Interviewer: The target is desumoylating isopeptidase 1.

Its sequence: MEPPNLYPVKLYVYDLSKGLARRLSPIMLGKQLEGIWHTSIVVHKDEFFFGSGGISSCPPGGTLLGPPDSVVDVGSTEVTEEIFLEYLSSLGESLFRGEAYNLFEHNCNTFSNEVAQFLTGRKIPSYITDLPSEVLSTPFGQALRPLLDSIQIQPPGGNAVGRPNGQS

The starting nanobody: EVQLVESGGGLVQPGGSLRLSCAASGFTLNLYFESWVRQAPGKGLEWVSYIASPPGDKNYADSVKGRFTISRDNSKNTLYLQMNSLRAEDTASYYCARRVFFAPEFAVWGQGTLVTVSS

Predicted structure:
Amino acid sequence: MEPPNLYPVKLYVYDLSKGLARRLSPIMLGKQLEGIWHTSIVVHKDEFFFGSGGISSCPPGGTLLGPPDSVVDVGSTEVTEEIFLEYLSSLGESLFRGEAYNLFEHNCNTFSNEVAQFLTGRKIPSYITDLPSEVLSTPFGQALRPLLDSIQIQPPGGNAVGRPNGQS
Amino acid sequence: EVQLVESGGGLVQPGGSLRLSCAASGFTLNLYFESWVRQAPGKGLEWVSYIASPPGDKNYADSVKGRFTISRDNSKNTLYLQMNSLRAEDTASYYCARRVFFAPEFAVWGQGTLVTVSS
Repeated sequence: MEPPNLYPVKLYVYDLSKGLARRLSPIMLGKQLEGIWHTSIVVHKDEFFFGSGGISSCPPGGTLLGPPDSVVDVGSTEVTEEIFLEYLSSLGESLFRGEAYNLFEHNCNTFSNEVAQFLTGRKIPSYITDLPSEVLSTPFGQALRPLLDSIQIQPPGGNAVGRPNGQS
Repeated sequence: EVQLVESGGGLVQPGGSLRLSCAASGFTLNLYFESWVRQAPGKGLEWVSYIASPPGDKNYADSVKGRFTISRDNSKNTLYLQMNSLRAEDTASYYCARRVFFAPEFAVWGQGTLVTVSS
């Protein structure tokens, strides 16, 4: 009997601010931030992420954000591509519909954390998931929240994954 | 409202050069990222380059590094992509796009300009 296949699971981490948060946050927030994090899960030779358009995929590094700023090893999974895509379809029809997207409470990193746990039993690094609460702990962050909640966000590219009738 | 309009595409021989332009109109916020993205026939989107505005930091896909140069003329509110040493695999529709520094999604896209590299 052949051993089960193990598939590597990676977390692509993007600093959306490309270093500006690190340079400006002490002055603007009174609190040091190291970045503004967006993440995606790479497994089965595709990159998967969540945005206001729902769950999307692309070839690794194929988003409009360019290359990731870092790559984190999240472990390995026995979950096959077929089972994984069925799982994502279910998430896209429920918890991770595009309409549920929220920059602070239900975002791309919420998705990556959920998927990482499903695939490997491991959470993504906490500095990523803690970022919204760190921003909202400052007076500037509290003042900024109503503005950010009103902004319409367009997907960064990729192919829709999940709901049969799509999202958007 | 911001609008982006690409121009400068066309037919060019291998080894040739083209300069793409992306003219922006309307009021814009400071502190945004501008990108060039391309889509070859029958393929998905491929990121090519970005520039931060400000401070002007740039980056390129490995497939174009050393051959393409992104730049911006703030006085004309225009983004450029200088493409040198063009190859057949550079054939694609080229799009410019703009995003804010705190969200992964792009708020504004151009309509695209076609570049064909053929003998």

Designer: All the structures and binding changes here are computational predictions, not observations.

Interviewer: Numbering the nanobody sequentially, what does F33I in CDR1 do?

Designer: It outperforms the start in silico and becomes the working design. F33 lies against the target's S17 and K18, while I33 touches only K18, and the binder's P55 loses contact with target L20. A compact hydrophobic side chain may suit the lysine's carbon stem, but the contacts don't explain the gain.

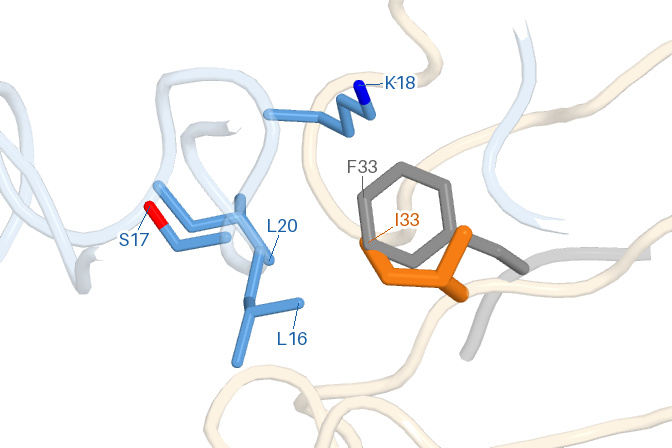
F33I near target L16, S17, K18 and L20, with the old side chain gray, the new one orange and the target's residues blue. The close-ups each come from a single predicted structure, whose polar contacts are dashed; only those that persist from model to model count as bonds in the text.

Interviewer: What about I33T at the same position?

Designer: It underperforms badly in silico, with no reliable pose. Threonine is branched like isoleucine but smaller and polar, so the contact with target K18 probably needs the nonpolar bulk that isoleucine and phenylalanine both offer. I33 stays.

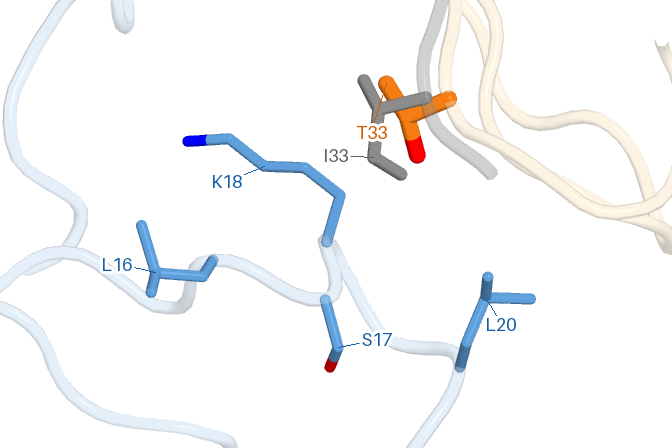
I33T laid onto the earlier design's pose, near target L16, S17, K18 and L20.

Interviewer: And D57Y, in CDR2?

Designer: This mutant heavily underperforms the working design in silico, and its placement on the target is uncertain. D57 forms a salt bridge with R23 on a target helix. Tyrosine removes the negative charge and adds bulk, either of which could be responsible.

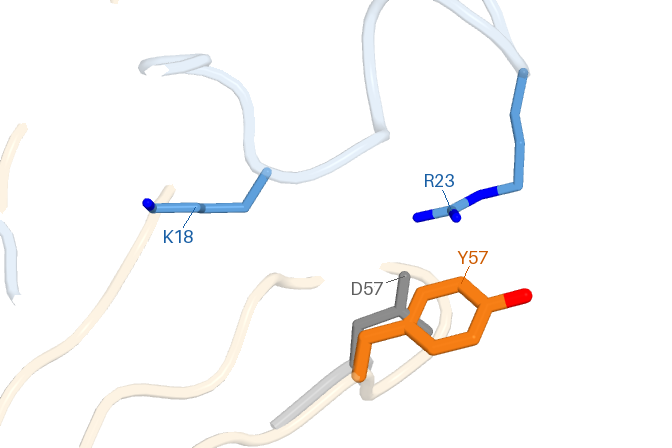
D57Y laid onto the earlier design's pose, near target K18 and R23.

Interviewer: How does E105P in CDR3 fare?

Designer: In silico, it underperforms by a wide margin. E105 hydrogen-bonds to target S52 and touches Q154, whereas proline rests against I153 and P156 without that bond. The binder's F101 also loses its backbone hydrogen bond to target S17, while F102 leaves target I151 and F106 leaves target L64. Losing a polar anchor seems to unsettle the loop, and proline's rigidity may add to that.

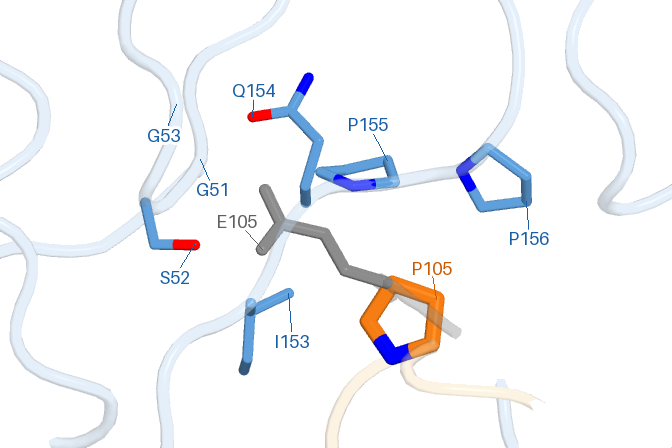
E105P near target G51, S52, G53 and I153 through P156.

Interviewer: What happens with F106Y, next door?

Designer: It outperforms the working design in silico and is carried forward. The ring still sits against target L64, and the added hydroxyl hydrogen-bonds to that leucine's backbone. The likely benefit is a new polar link that costs none of the existing packing.

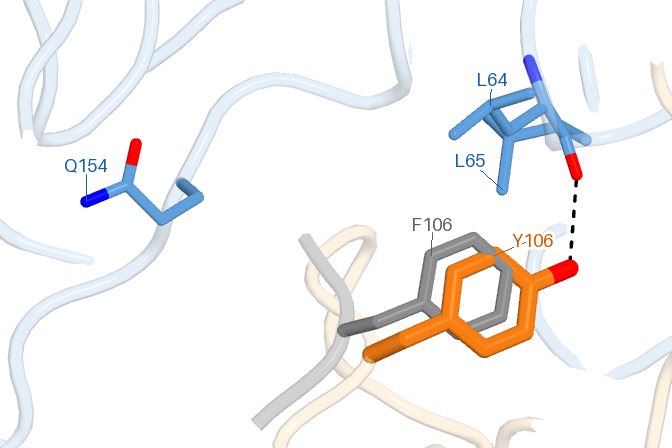
F106Y near target L64, L65 and Q154.

Interviewer: And A107S, also in CDR3?

Designer: The two designs are about level in silico, so alanine stays. Neither side chain makes lasting contact with the target. The binder's P104 picks up target H38, without apparent benefit.

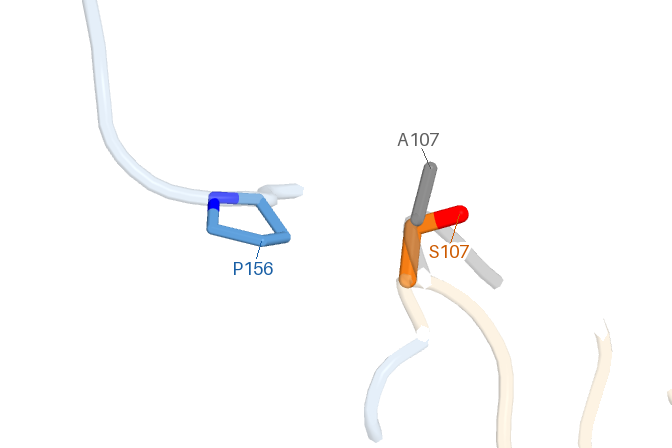
A107S near target P156.

Interviewer: What does I33T do with Y106 in place?

Designer: Again it underperforms severely in silico, and no convincing pose emerges. The hydrogen bond from Y106 apparently cannot make up for replacing the isoleucine against target K18.

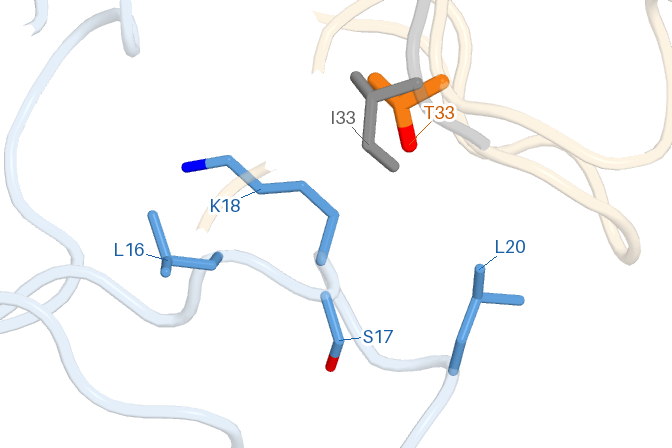
I33T laid onto the earlier design's pose, beside target L16, S17, K18 and L20.

Interviewer: How about F101R in CDR3?

Designer: The mutant underperforms sharply in silico and cannot be placed with confidence. F101 makes a backbone-to-backbone hydrogen bond with target S17 and nestles against S17, L20 and I36. Arginine would bring a flexible, charged chain to a largely hydrophobic patch, which is probably a poor match.

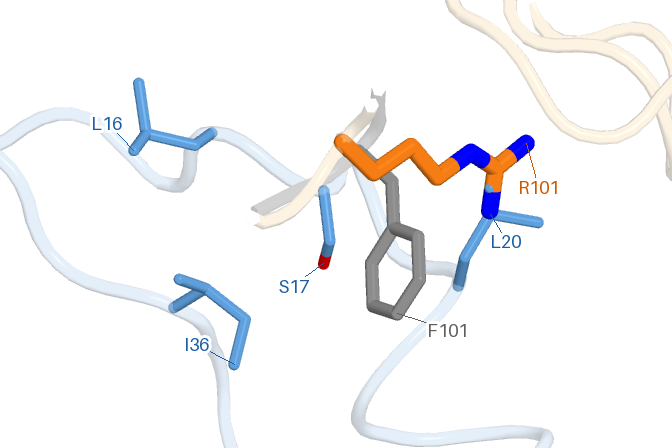
F101R laid onto the earlier design's pose, near target L16, S17, L20 and I36.

Interviewer: What comes of L29F/P55Y, in CDR1 and CDR2?

Designer: The pair outperforms the working design in silico, and both mutations are kept. Position 29 has no persistent target contact with either residue. P55 only grazes target R23, but Y55 spreads across helix residues L20, R23 and L24. The binder's D57 regains its intermittent salt bridge with R23, and P104 contacts target H38. A broad ring covering two leucines is a plausible explanation, though neither mutation is tested alone.

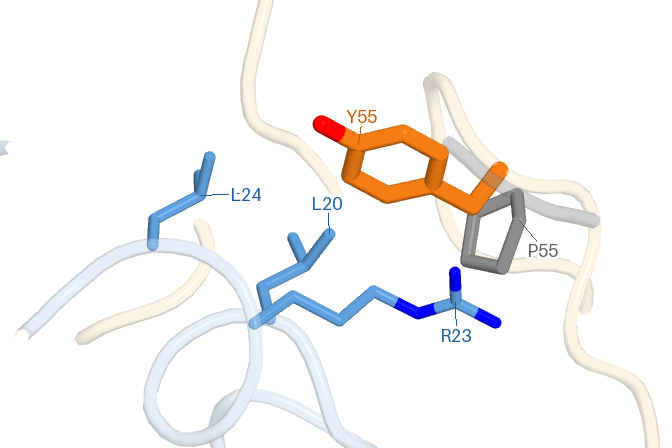
P55Y near target L20, R23 and L24.

Interviewer: And F101I?

Designer: It underperforms in silico, so phenylalanine stays. Isoleucine keeps the contacts with target S17 and L20 and reaches I36, but the backbone hydrogen bond to S17 is gone. Framework residues L45 and W47 also come away from target L64, and E105 loses a hydrogen bond to target S52. Hydrophobicity alone seems insufficient here, perhaps because the ring's shape helps seat the loop.

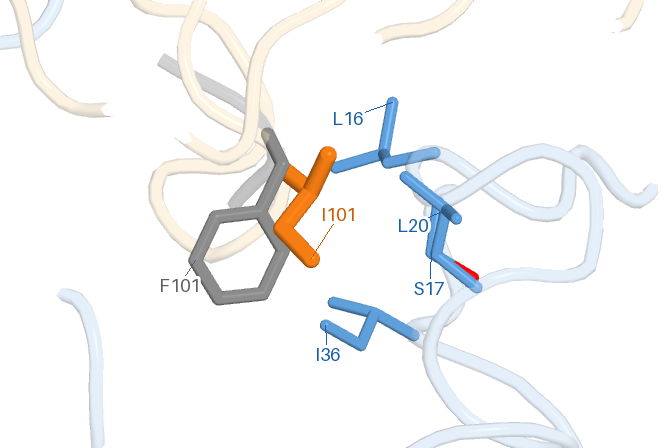
F101I near target L16, S17, L20 and I36.

Interviewer: What does A107S do on this working design?

Designer: It makes no appreciable difference in silico and is not adopted. As before, neither alanine nor serine engages the target consistently, so the hydroxyl seems to have little to offer.

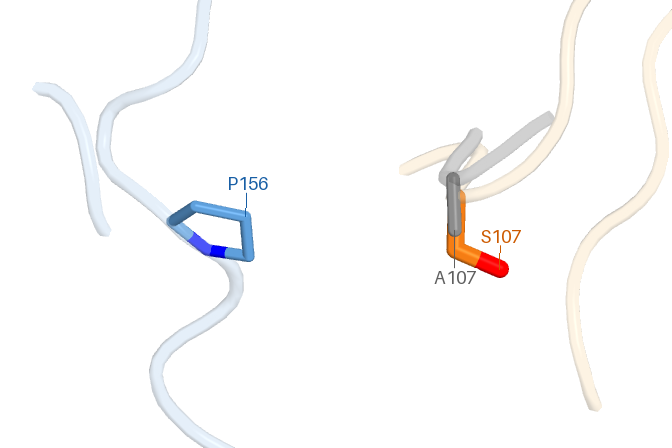
A107S beside target P156.

Interviewer: How does A52L/Y106F, in CDR2 and CDR3, compare?

Designer: Together they underperform the working design in silico. The binder's A52 just brushes target K18, and leucine there contacts target L20. F106 still lies against target L64 but cannot hydrogen-bond to its backbone. That loss fits the earlier gain from F106Y, although the leucine's own effect cannot be separated out.

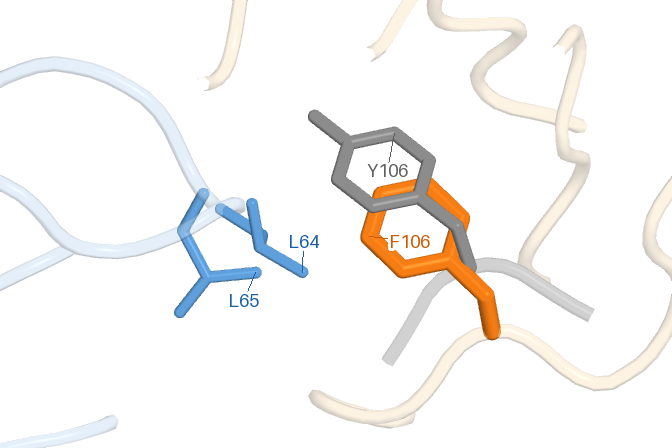
Y106F near target L64 and L65.

Interviewer: What about P54I/A103H, in the same two loops?

Designer: This pair underperforms drastically in silico, leaving no dependable pose. P54 makes only glancing contact with target L20, as A103 does with target L16. Histidine may crowd its spot, or losing proline may reshape CDR2, but this mutant cannot distinguish the two.

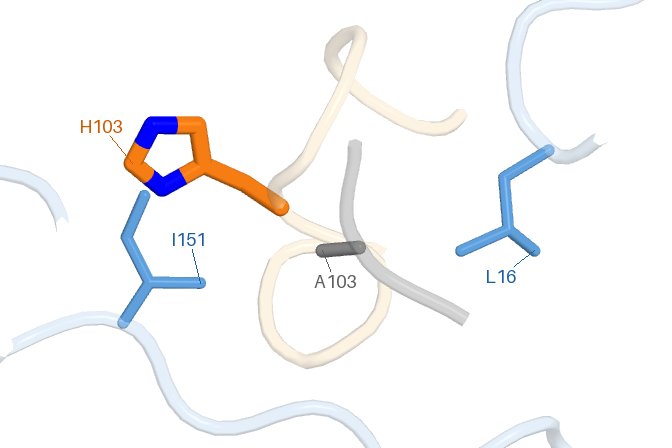
A103H laid onto the earlier design's pose, near target L16 and I151.

Interviewer: And E105L?

Designer: It falls far behind, underperforming in silico despite new contacts. Glutamate hydrogen-bonds to both the side chain and backbone of target S52. Leucine instead touches target G51, Y101 and I153 through P156, with a backbone hydrogen bond to Q154. Both proline and leucine give up the link to S52, which suggests that it matters more than added nonpolar contact.

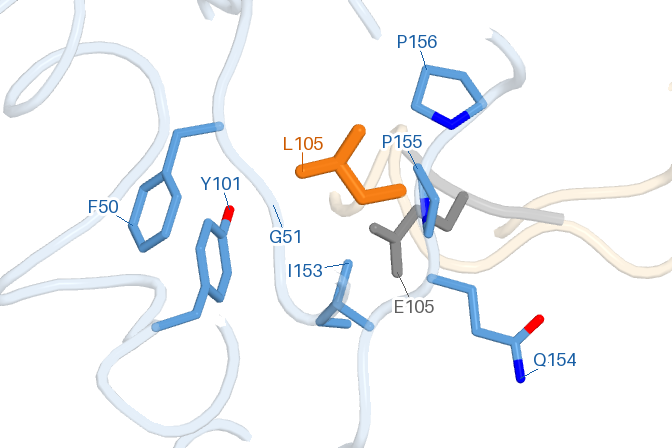
E105L near target F50, G51, Y101 and I153 through P156.

Interviewer: What does P54I do by itself?

Designer: Alone, it also underperforms greatly in silico, so it could account for the paired mutant's drop. The faint contact with target L20 disappears, and over in CDR3, P104 loses target H38 and E105 loses its hydrogen bonds to target S52. Proline may hold CDR2 in a shape that positions the whole binder.

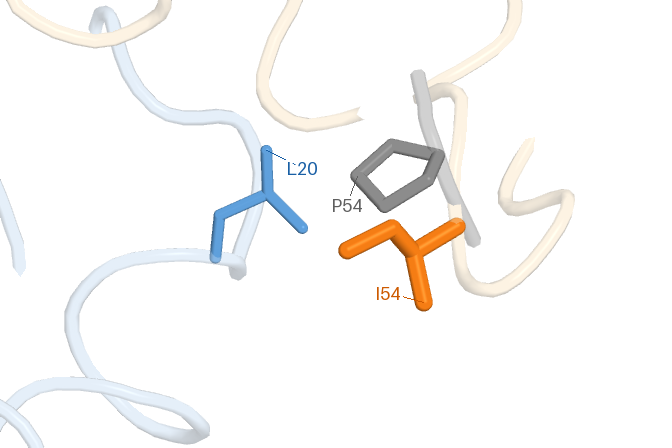
P54I near target L20.

Interviewer: How does Y50E in CDR2 turn out?

Designer: It roughly matches the working design in silico, and tyrosine is retained. Both residues lie against target K18, and glutamate adds a salt bridge to it. The cost of taking a charge out of water, or of losing the ring, may cancel that benefit.

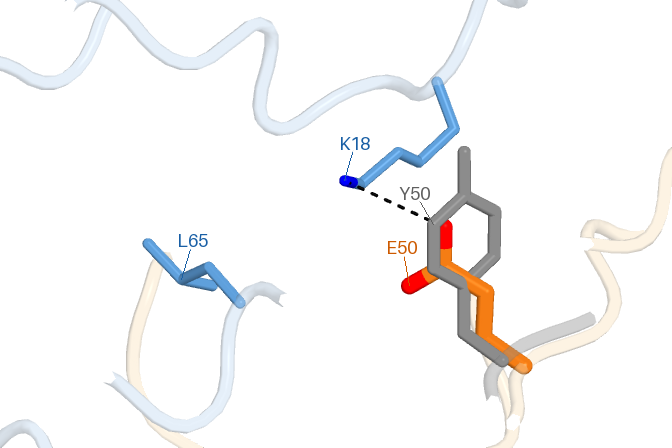
Y50E near target K18 and L65.

Interviewer: And F101Y?

Designer: In silico, the mutant underperforms by a long way. Tyrosine still touches target S17 and L20 but lacks the backbone hydrogen bond to S17. The binder's Y55, F102 and P104 also lose target L24, L148 and H38, respectively. The hydroxyl finds no partner on the target here, unlike at position 106, and may push the loop out of place.

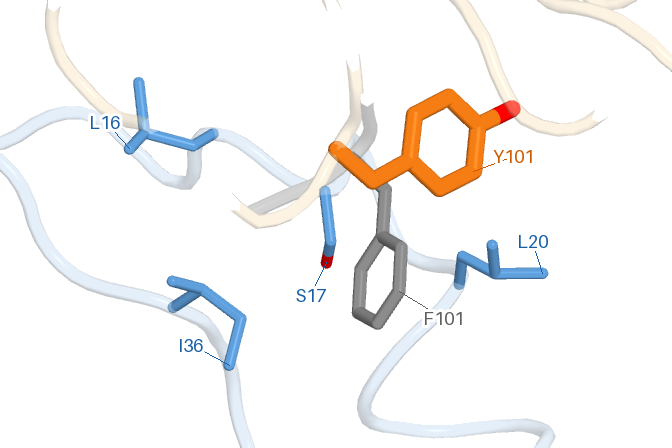
F101Y near target L16, S17, L20 and I36.

Interviewer: What about L31R/A52G, in CDR1 and CDR2?

Designer: It strongly underperforms in silico and yields no trustworthy pose. L31 rests on target L24, and the binder's A52 skims target K18. Arginine would put a charge against a hydrophobic helix residue, while glycine could loosen CDR2. Either or both may be to blame.

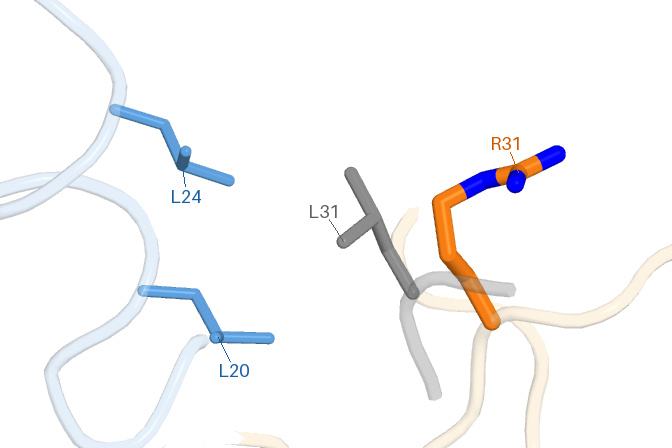
L31R laid onto the earlier design's pose, near target L20 and L24.

Interviewer: Which design comes out best overall?

Designer: The one carrying L29F/F33I/P55Y/F106Y. It far outperforms the start in silico, with a confidently predicted interface.

Its sequence: EVQLVESGGGLVQPGGSLRLSCAASGFTFNLYIESWVRQAPGKGLEWVSYIASPYGDKNYADSVKGRFTISRDNSKNTLYLQMNSLRAEDTASYYCARRVFFAPEYAVWGQGTLVTVSS

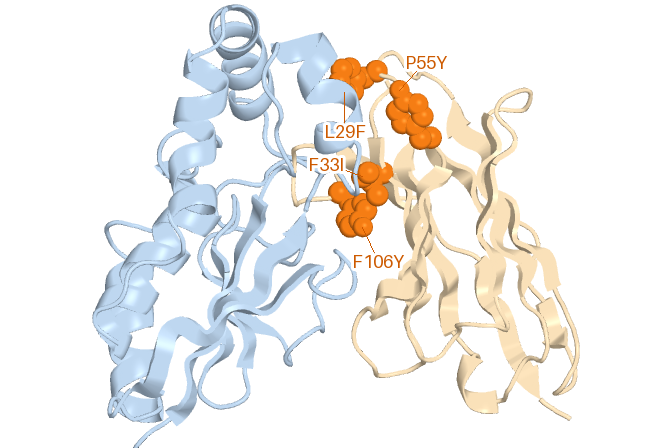
The whole final complex, with the target pale blue, the binder pale orange and the side chains that differ from the start as orange spheres.

Interviewer: So what does this target want from a binder?

Designer: The predictions favor hydrophobic packing held in place by a few polar links. In CDR3, they favor F101 with its backbone bond to target S17, E105 bonded to target S52, and Y106 bonded to the backbone of target L64. Framework residues V37, L45, W47 and W109 also gather around L64. R99 bonds to the backbone of target L16, F102 covers target L103 and L148, and P104 meets target L16 and H38, though none of these binder positions is varied.

In the other loops, the predictions favor nonpolar I33 against target K18, acidic D57 opposite target R23, and proline at 54. Hydrophobic L31 and aromatic Y55 cover the target's helix around L24, with evidence only from paired mutations. Position 50 tolerates glutamate, and 107 tolerates serine.

The changes to avoid, by these predictions, are threonine at 33, isoleucine at 54, tyrosine at 57, arginine, isoleucine or tyrosine at 101, and trading the hydrogen bonds of E105 for nonpolar contact.